# Antibody Fv variants against a TrmB N-terminal domain-containing protein

The site on this target, a transcription regulator TrmB N-terminal domain-containing protein from Nitrososphaerota, posed a mixed chemical problem. Its helices presented aliphatic and aromatic side chains among polar ones, and a neighbouring loop carried flexible, positively charged lysines. A binder had to cover the nonpolar surface while compensating any polar groups it removed from water.

Target sequence: MAVNLSNVEQAIVSELKVSEDEAKAFLAIVKKGKMDAAKLSSALGWNDEQRALTAAKSLVGRGMVIEITATEFESLHPRFAITNRYRRCCEEDGIPFKKNLKVDNIGIVLEKPYEDARTK

Starting antibody Fv: VH: EVQLVQSGAEVKKPGESLKISCKGSGYDFTEGQLGWVRQMPGKGLEWMGIIITLFEFERYSPSFQGQVTISADKSITTAYLQWSSLKASDTAMYYCARRDNGVLFDYWGQGTLVTVSS VL: DIVMTQTPLSSPVTLGQPASISCRSSQSLVDLRGDSDLSWLQQRPGQPPRLLIYDASNRASGVPDRFSGSGAGTDFTLKISRVEAEDVGVYYCMQTNRYPHTFGGGTKVEIK

Predicted structure:
Amino acid sequence: MAVNLSNVEQAIVSELKVSEDEAKAFLAIVKKGKMDAAKLSSALGWNDEQRALTAAKSLVGRGMVIEITATEFESLHPRFAITNRYRRCCEEDGIPFKKNLKVDNIGIVLEKPYEDARTK
Amino acid sequence: EVQLVQSGAEVKKPGESLKISCKGSGYDFTEGQLGWVRQMPGKGLEWMGIIITLFEFERYSPSFQGQVTISADKSITTAYLQWSSLKASDTAMYYCARRDNGVLFDYWGQGTLVTVSS
Amino acid sequence: DIVMTQTPLSSPVTLGQPASISCRSSQSLVDLRGDSDLSWLQQRPGQPPRLLIYDASNRASGVPDRFSGSGAGTDFTLKISRVEAEDVGVYYCMQTNRYPHTFGGGTKVEIK
């Protein structure tokens, strides 16, 4: 089965206050595993390593992705990455960090692609 | 008002296919999850699986993986539970339940009784 | 899978007296927000299940305050302070911390 990633991408942008570039980059890293900026740019069809690097570094700052080396990025576990980003969004907005199933569903959907990338 | 209305009772023979439905109304069908629960005669409740309706993403309990298909049609706010080949041991009451964005499984359908016998 | 163990299996109670139902999980049900992902359901004879308690201690809308939930982590209790005739039925605990979700075996409450 294929997850409808367009709907997942849109939910990431709207619920987690990230740019479209950041959402696309995050999804690519989750699906394909550890990536450098060149591989990320190629996977996204951007032909622009700087655009990919900017997005990946932004995701590191948002606590969704980690730097493995100076040039390589890997996703944190999606349930953790998504929940942590949402917590920070709540703090920024001054609202309580409460259950939000729409947000939690993003992390749930991404578990399988994340695990698949780690086993091959 | 939130409602989950399930399709009517079914009497089937082993080997036949079946698709039962759960129509949601009174809420945004794409928010949250909808799950299916089996209750065998005189027995307790068993989770079969869930669907995240916005993403049409299914997740099955291991004992039901490969035994049933869960699906949804967002355009008519309806979820489905489907068997390709029924067994007598599928005789049970089947409930759908929705998971609220703020609370867990707060609304339940009325149930669909499925009887499978020769 | 998280195993949910419910006791007692049957709880005959005199009308107006309290009832207490226990549920224990094989693993902690504490989620990333610090909530225990434990619900209590009521199933009256011939009816679908009805949510009573969520997050271990929060009453669902429309649930009388004679129902209360307590506990955290792995040990949980549902109490009915004064059992009424309408409370007859089977009560289930349910965890939603991990997939698959799982139920306790049920506790039958009946008037003796």

All structures and binding effects described here were computed, and none represents an experimental measurement. The prefixes H: and L: mark the binder's heavy and light chains, and unprefixed residues belong to the target. Numbering is sequential along each chain and follows no antibody scheme. Each design was built on the running best, initially the starting Fv, and compared with it.

## The Lys99 loop and the adjoining helix

When L:D31E was introduced into the running best, predicted binding held steady. In CDR-L1, L:Asp31 had formed a salt bridge with Lys99, whereas the longer glutamate only rested against that lysine. Keeping a negative charge nearby may have offset the loss of the direct pairing. The edit was not carried forward.

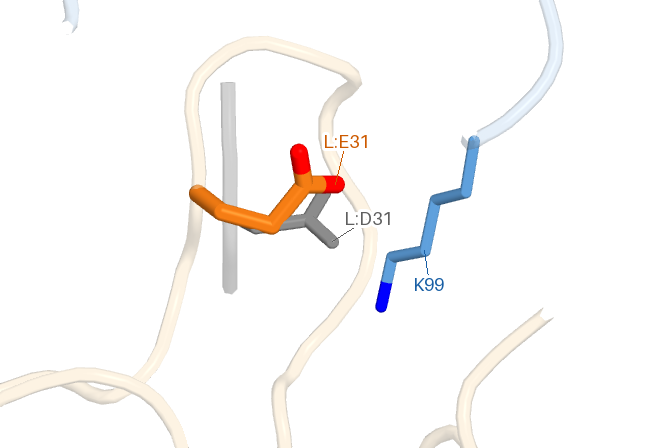
L:D31E beside Lys99, with the old side chain in gray, the new one in orange and the target in blue. Throughout, dashed lines are the polar contacts of just the one model drawn; a bond that most other predictions lack is treated as absent in the text.

H:G32Y on the binder sent predicted binding far below the running best. The backbone of H:Gly32, in CDR-H1, had hydrogen-bonded to Asn105. The tyrosine variant could not be placed reliably, so its contacts were unknown. A bulky ring may not have fitted where the backbone approached the target so closely, and glycine was kept.

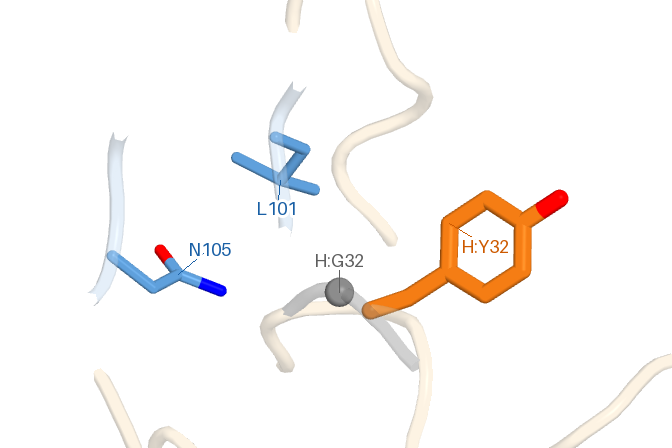
H:G32Y with target residues Leu101 and Asn105.

The L:R33D variant underperformed the running best in modelled binding. L:Arg33 had lain along Phe97, Lys98 and Lys99, hydrogen-bonding to the Lys98 backbone and forming a salt bridge with Asp104. Aspartate still touched the lysines and bonded to the Lys99 backbone, but lost Phe97 and Asp104. Other binder contacts with Val3, Thr83 and Asn105 also disappeared. The acid was probably too short for this site and poorly matched to Asp104, and it was dropped.

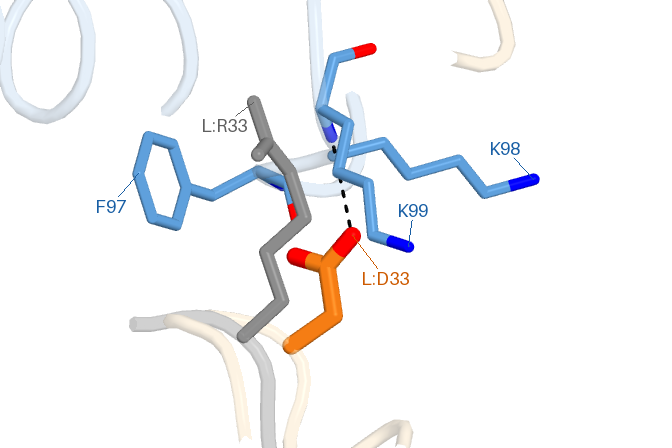
L:R33D near Phe97, Lys98 and Lys99, with the old binder superimposed on the new pose.

When L:Y99N was introduced, computed binding stayed about level. L:Tyr99, in CDR-L3, had leaned against Ile108, while the smaller asparagine made no persistent contact with the target. The ring's contact therefore appeared to contribute little. The starting Fv remained the running best.

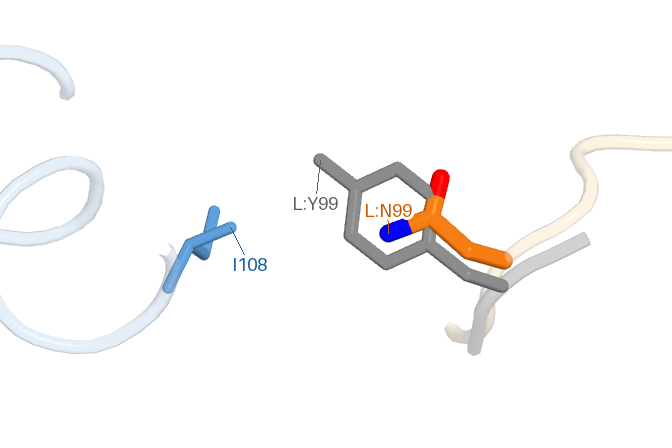
L:Y99N with target residue Ile108.

L:R33Y on the binder raised predicted binding far above the running best. Tyrosine preserved the contacts with Phe97, Lys98 and Lys99 and also packed against Thr83, Tyr86 and Asp104. A hydrogen bond to Asp104 replaced the salt bridge, and the bond to the Lys98 backbone was lost. The ring plausibly filled the space between loop and helices better than arginine while still offering Asp104 a polar partner.

Elsewhere, H:Phe55 gained a backbone hydrogen bond with Asn4 and H:Val103 met Lys99 and Leu101, although H:Gly32 lost its bond to Asn105. This design became the running best.

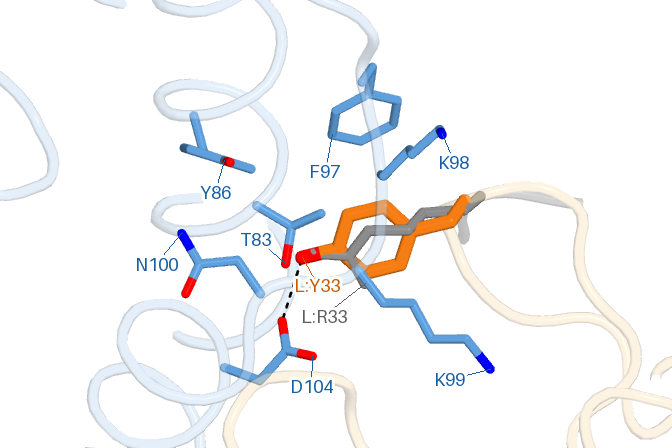
L:R33Y among Thr83, Tyr86, Phe97, Lys98, Lys99 and Asp104.

The L:Y99R variant's predicted binding fell short of the new running best. Arginine maintained contact with Ile108 and added a salt bridge to Glu111, and the H:Gly32 bond to Asn105 returned. However, the backbone bonds from H:Phe55 to Asn4 and from H:Asn101 to Leu101 were lost, as was the H:Val103 contact with Lys99. These losses may have outweighed the new charge pair, and the edit was set aside.

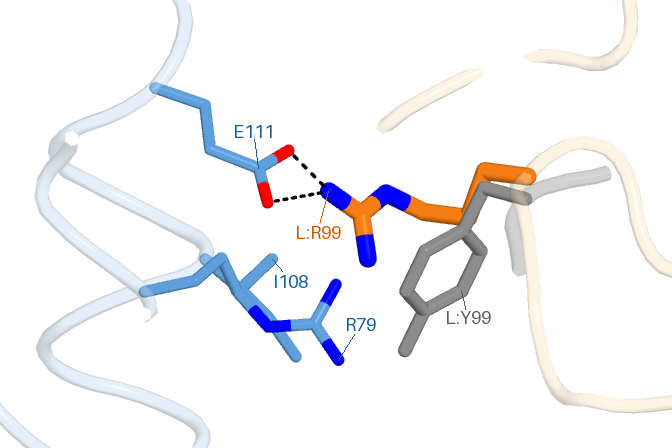
L:Y99R with Arg79, Ile108 and Glu111.

## CDR-H1 near Lys102 and Asn105

When H:E31Q was introduced, modelled binding was essentially unchanged. Glutamine stayed against Lys102 but could not reproduce the salt bridge made by H:Glu31. That pairing seemed dispensable, as salt bridges often are when water competes for both charges. The edit was not adopted.

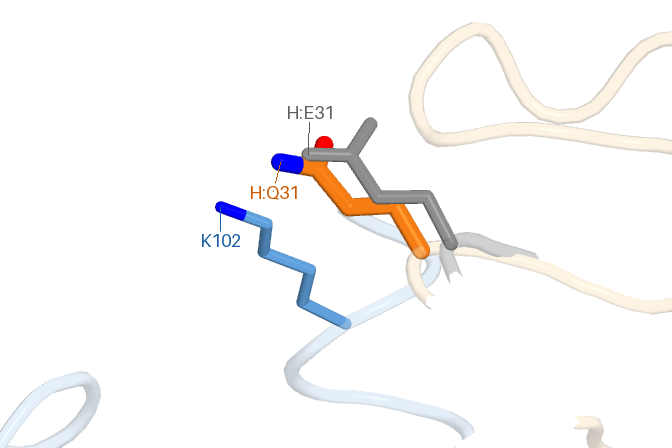
H:E31Q with target residue Lys102.

H:G32A on the binder left predicted binding flat. In the running best, H:Gly32 only grazed Leu101 and Asn105, and alanine grazed Leu101 alone. H:Glu56 gained a hydrogen bond to Asn4, H:Asn101 exchanged its backbone bond with Leu101 for packing, and H:Val103 lost its contacts. The position apparently had room for a methyl group, though probably not for the ring tried earlier. Glycine was retained.

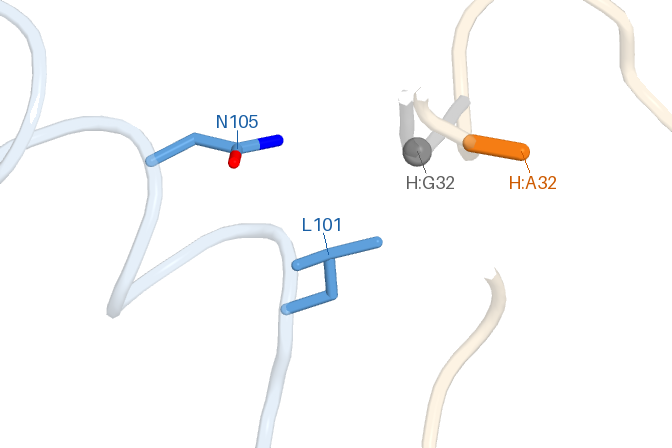
H:G32A beside Leu101 and Asn105.

## The target's N-terminus and Lys99

The H:F57V variant paralleled the running best in computed binding. H:Phe57, in CDR-H2, had touched Val3 and Val109, and valine reached only Val109. Backbone hydrogen bonds to Asn4 and Asn7 were lost, while H:Ile52 gained contact with Val109 and H:Arg59 bonded to the Ile108 backbone. These shifts may have cancelled out, and phenylalanine stayed.

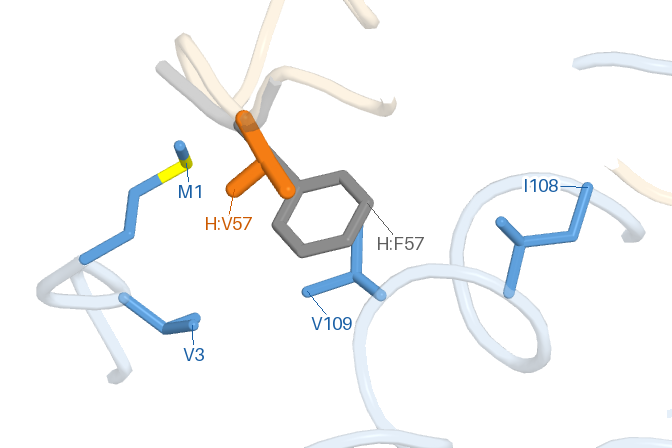
H:F57V with Met1, Val3, Ile108 and Val109.

When L:D31K was introduced, predicted binding declined sharply. The salt bridge to Lys99 vanished, the new lysine found no stable partner, and the heavy chain lost its backbone bonds with Asn4 and Leu101. Since glutamate had been tolerated without the bridge, the likelier cause was a positive charge placed near Lys99. Aspartate was kept.

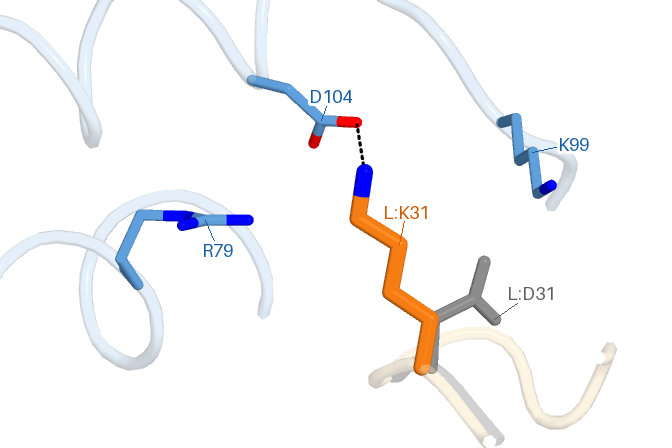
L:D31K with Arg79, Lys99 and Asp104.

H:E56Y/L:D31E on the binder put modelled binding far below the running best. Tyrosine lay against Met1, as H:Glu56 had, and L:Glu31 again touched Lys99 without a salt bridge. H:Val103 lost contact with Leu101. These modest changes did not explain so large a decline. L:D31E alone had been neutral, but that was before L:Tyr33 was present, so neither edit could be blamed with certainty. Both were discarded.

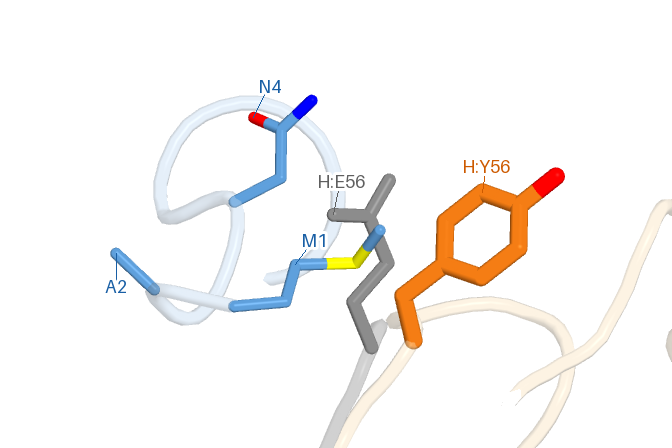
H:E56Y with Met1, Ala2 and Asn4.

The H:E56D variant outperformed the running best in predicted binding. Shortening this CDR-H2 acid exchanged its contact with Met1 for glancing contacts with Ala2, Val3 and Asn4. Elsewhere, L:Arg98 came close to the like-charged Arg79, which would ordinarily be unfavorable. The contacts thus gave no clear reason for the gain. H:E56D joined L:R33Y in the running best.

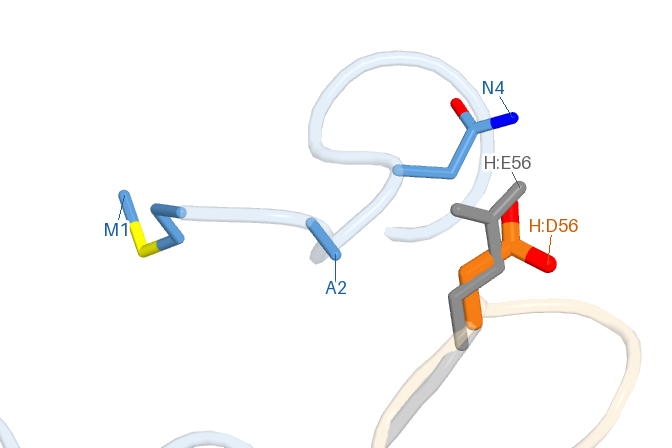
H:E56D with Met1, Ala2 and Asn4.

## The helical surface around Ile108 and Val109

When H:G102S/L:Y99L was introduced, computed binding improved. Neither H:Gly102 nor its serine replacement, in CDR-H3, engaged the target consistently, and L:Leu99 only brushed Ile108 where tyrosine had packed. H:Phe57 gained contact with Ile108 as H:Ile52 lost it, and both the H:Glu31 salt bridge and the packing of H:Leu54 against Asn7 disappeared. The contacts did not account for the improvement, and neither edit was tested alone. Both were carried forward.

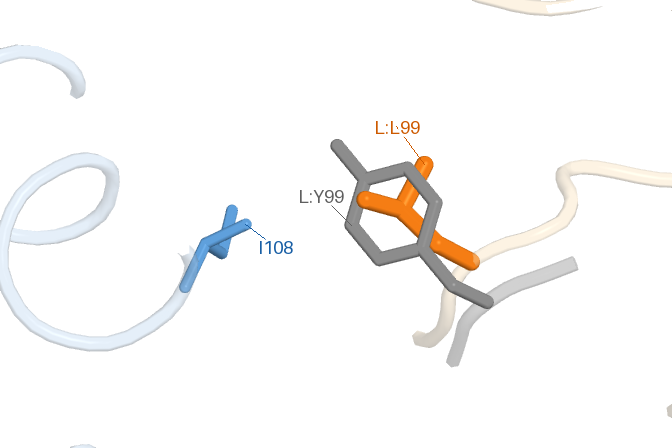
L:Y99L with target residue Ile108.

H:F55Y/L:D35T on the binder brought predicted binding down. H:Phe55 had nestled among Asn7, Val8, Ala11, Asn105, Ile106 and Val109. Tyrosine lost Ala11, Ile106 and the backbone bond with Asn4, suggesting that its hydroxyl fitted poorly in this largely nonpolar pocket. In CDR-L1, threonine still touched Lys99 but removed a negative charge beside it. H:Gly32 also lost its bond to Asn105, while H:Glu31 regained its salt bridge. Either edit could have caused the decline, and neither was kept.

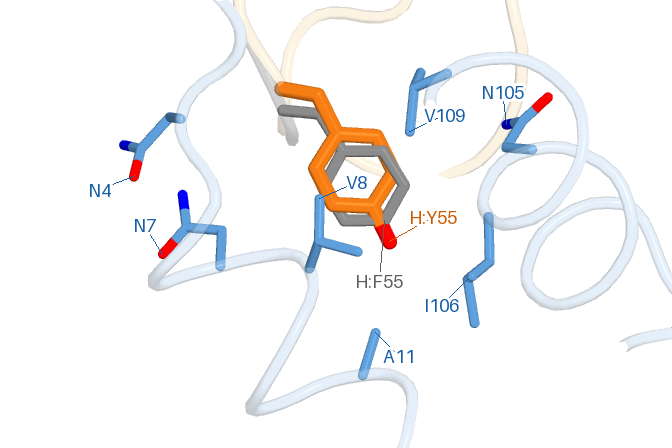
H:F55Y among Asn4, Asn7, Val8, Ala11, Asn105, Ile106 and Val109.

## The surfaces around Met1 and Phe97

The H:E58S variant's modelled binding trailed the running best. H:Glu58, in CDR-H2, had rested against Met1, and serine made no lasting target contact. Renewed contacts from H:Glu31 to Lys102 and from H:Phe57 to Val3 did not compensate. Glutamate's reach or its charge may have mattered near the target's N-terminus, and it was retained.

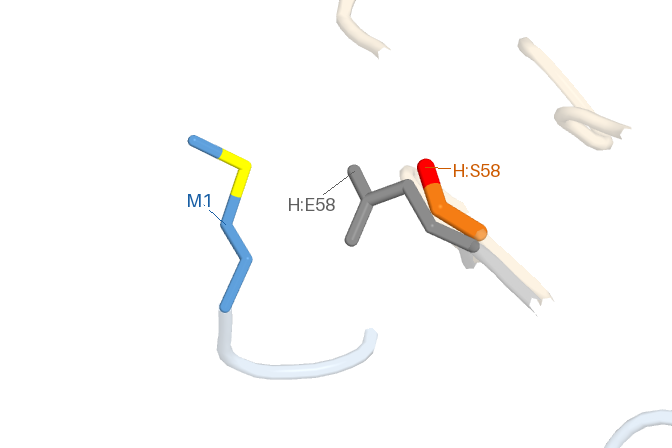
H:E58S with target residue Met1.

When H:D56F/L:Y33D was introduced, predicted binding fell steeply. H:Asp56 touched Met1 in the running best, and phenylalanine kept that contact and added Asn4. L:Asp33 held on to Phe97 alone, giving up Thr83, Tyr86, Lys98, Lys99 and the hydrogen bond to Asp104. That loss was a plausible cause, consistent with L:R33D, although the heavy-chain edit could also have contributed. The pair was not adopted.

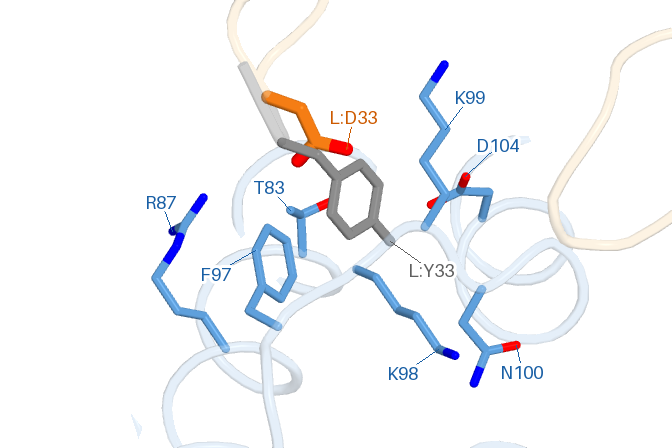
L:Y33D with Thr83, Arg87, Phe97, Lys98, Lys99 and Asp104.

## The interface as a whole

The best design overall was H:E56D/H:G102S/L:R33Y/L:Y99L. Its predicted binding was far better than that of the starting Fv, and its interface was modelled with confidence.

Final sequence: VH: EVQLVQSGAEVKKPGESLKISCKGSGYDFTEGQLGWVRQMPGKGLEWMGIIITLFDFERYSPSFQGQVTISADKSITTAYLQWSSLKASDTAMYYCARRDNSVLFDYWGQGTLVTVSS VL: DIVMTQTPLSSPVTLGQPASISCRSSQSLVDLYGDSDLSWLQQRPGQPPRLLIYDASNRASGVPDRFSGSGAGTDFTLKISRVEAEDVGVYYCMQTNRLPHTFGGGTKVEIK

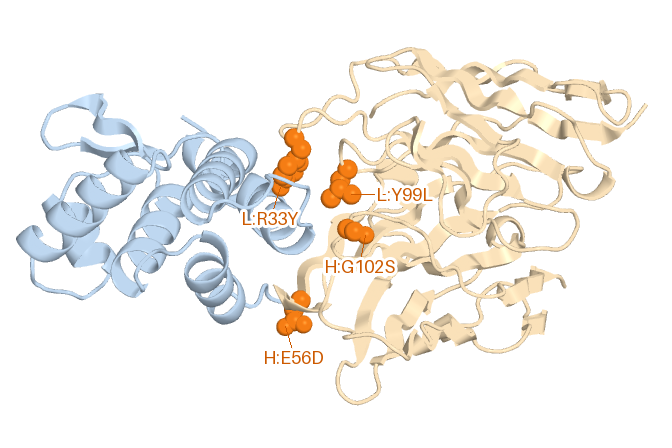
The final complex, with the target in pale blue, the binder in pale orange and side chains that differ from the start as orange spheres.

On the light chain, the predictions most clearly favored L:Tyr33, whose ring spanned Thr83, Tyr86 and the lysine-bearing loop and whose side chain could hydrogen-bond to Asp104. They also favored acidic surroundings for Lys99, supplied by salt bridges from L:Asp31, L:Asp37 and L:Asp55, with L:Asp35 alongside.

On the heavy chain, the preferred model placed the nonpolar ring of H:Phe55 between the target's helices, with H:Gly32 and H:Gln33 bonding to Asn105. The predictions favored a small residue at H:32, the shorter acid at H:56 and glutamate over serine at H:58. H:Ser102 and L:Leu99 were supported only as a pair. The charge of H:Glu31 and the rings of H:Phe57 and L:Tyr99 appeared dispensable.

The predictions disfavored a bulky ring at H:32, a positive charge at L:31, aspartate at L:33 and arginine at L:99, despite the extra salt bridge that arginine formed. Aromatic residues at H:56, tyrosine at H:55 and threonine at L:35 were suspect but unproven, because each appeared only alongside another edit.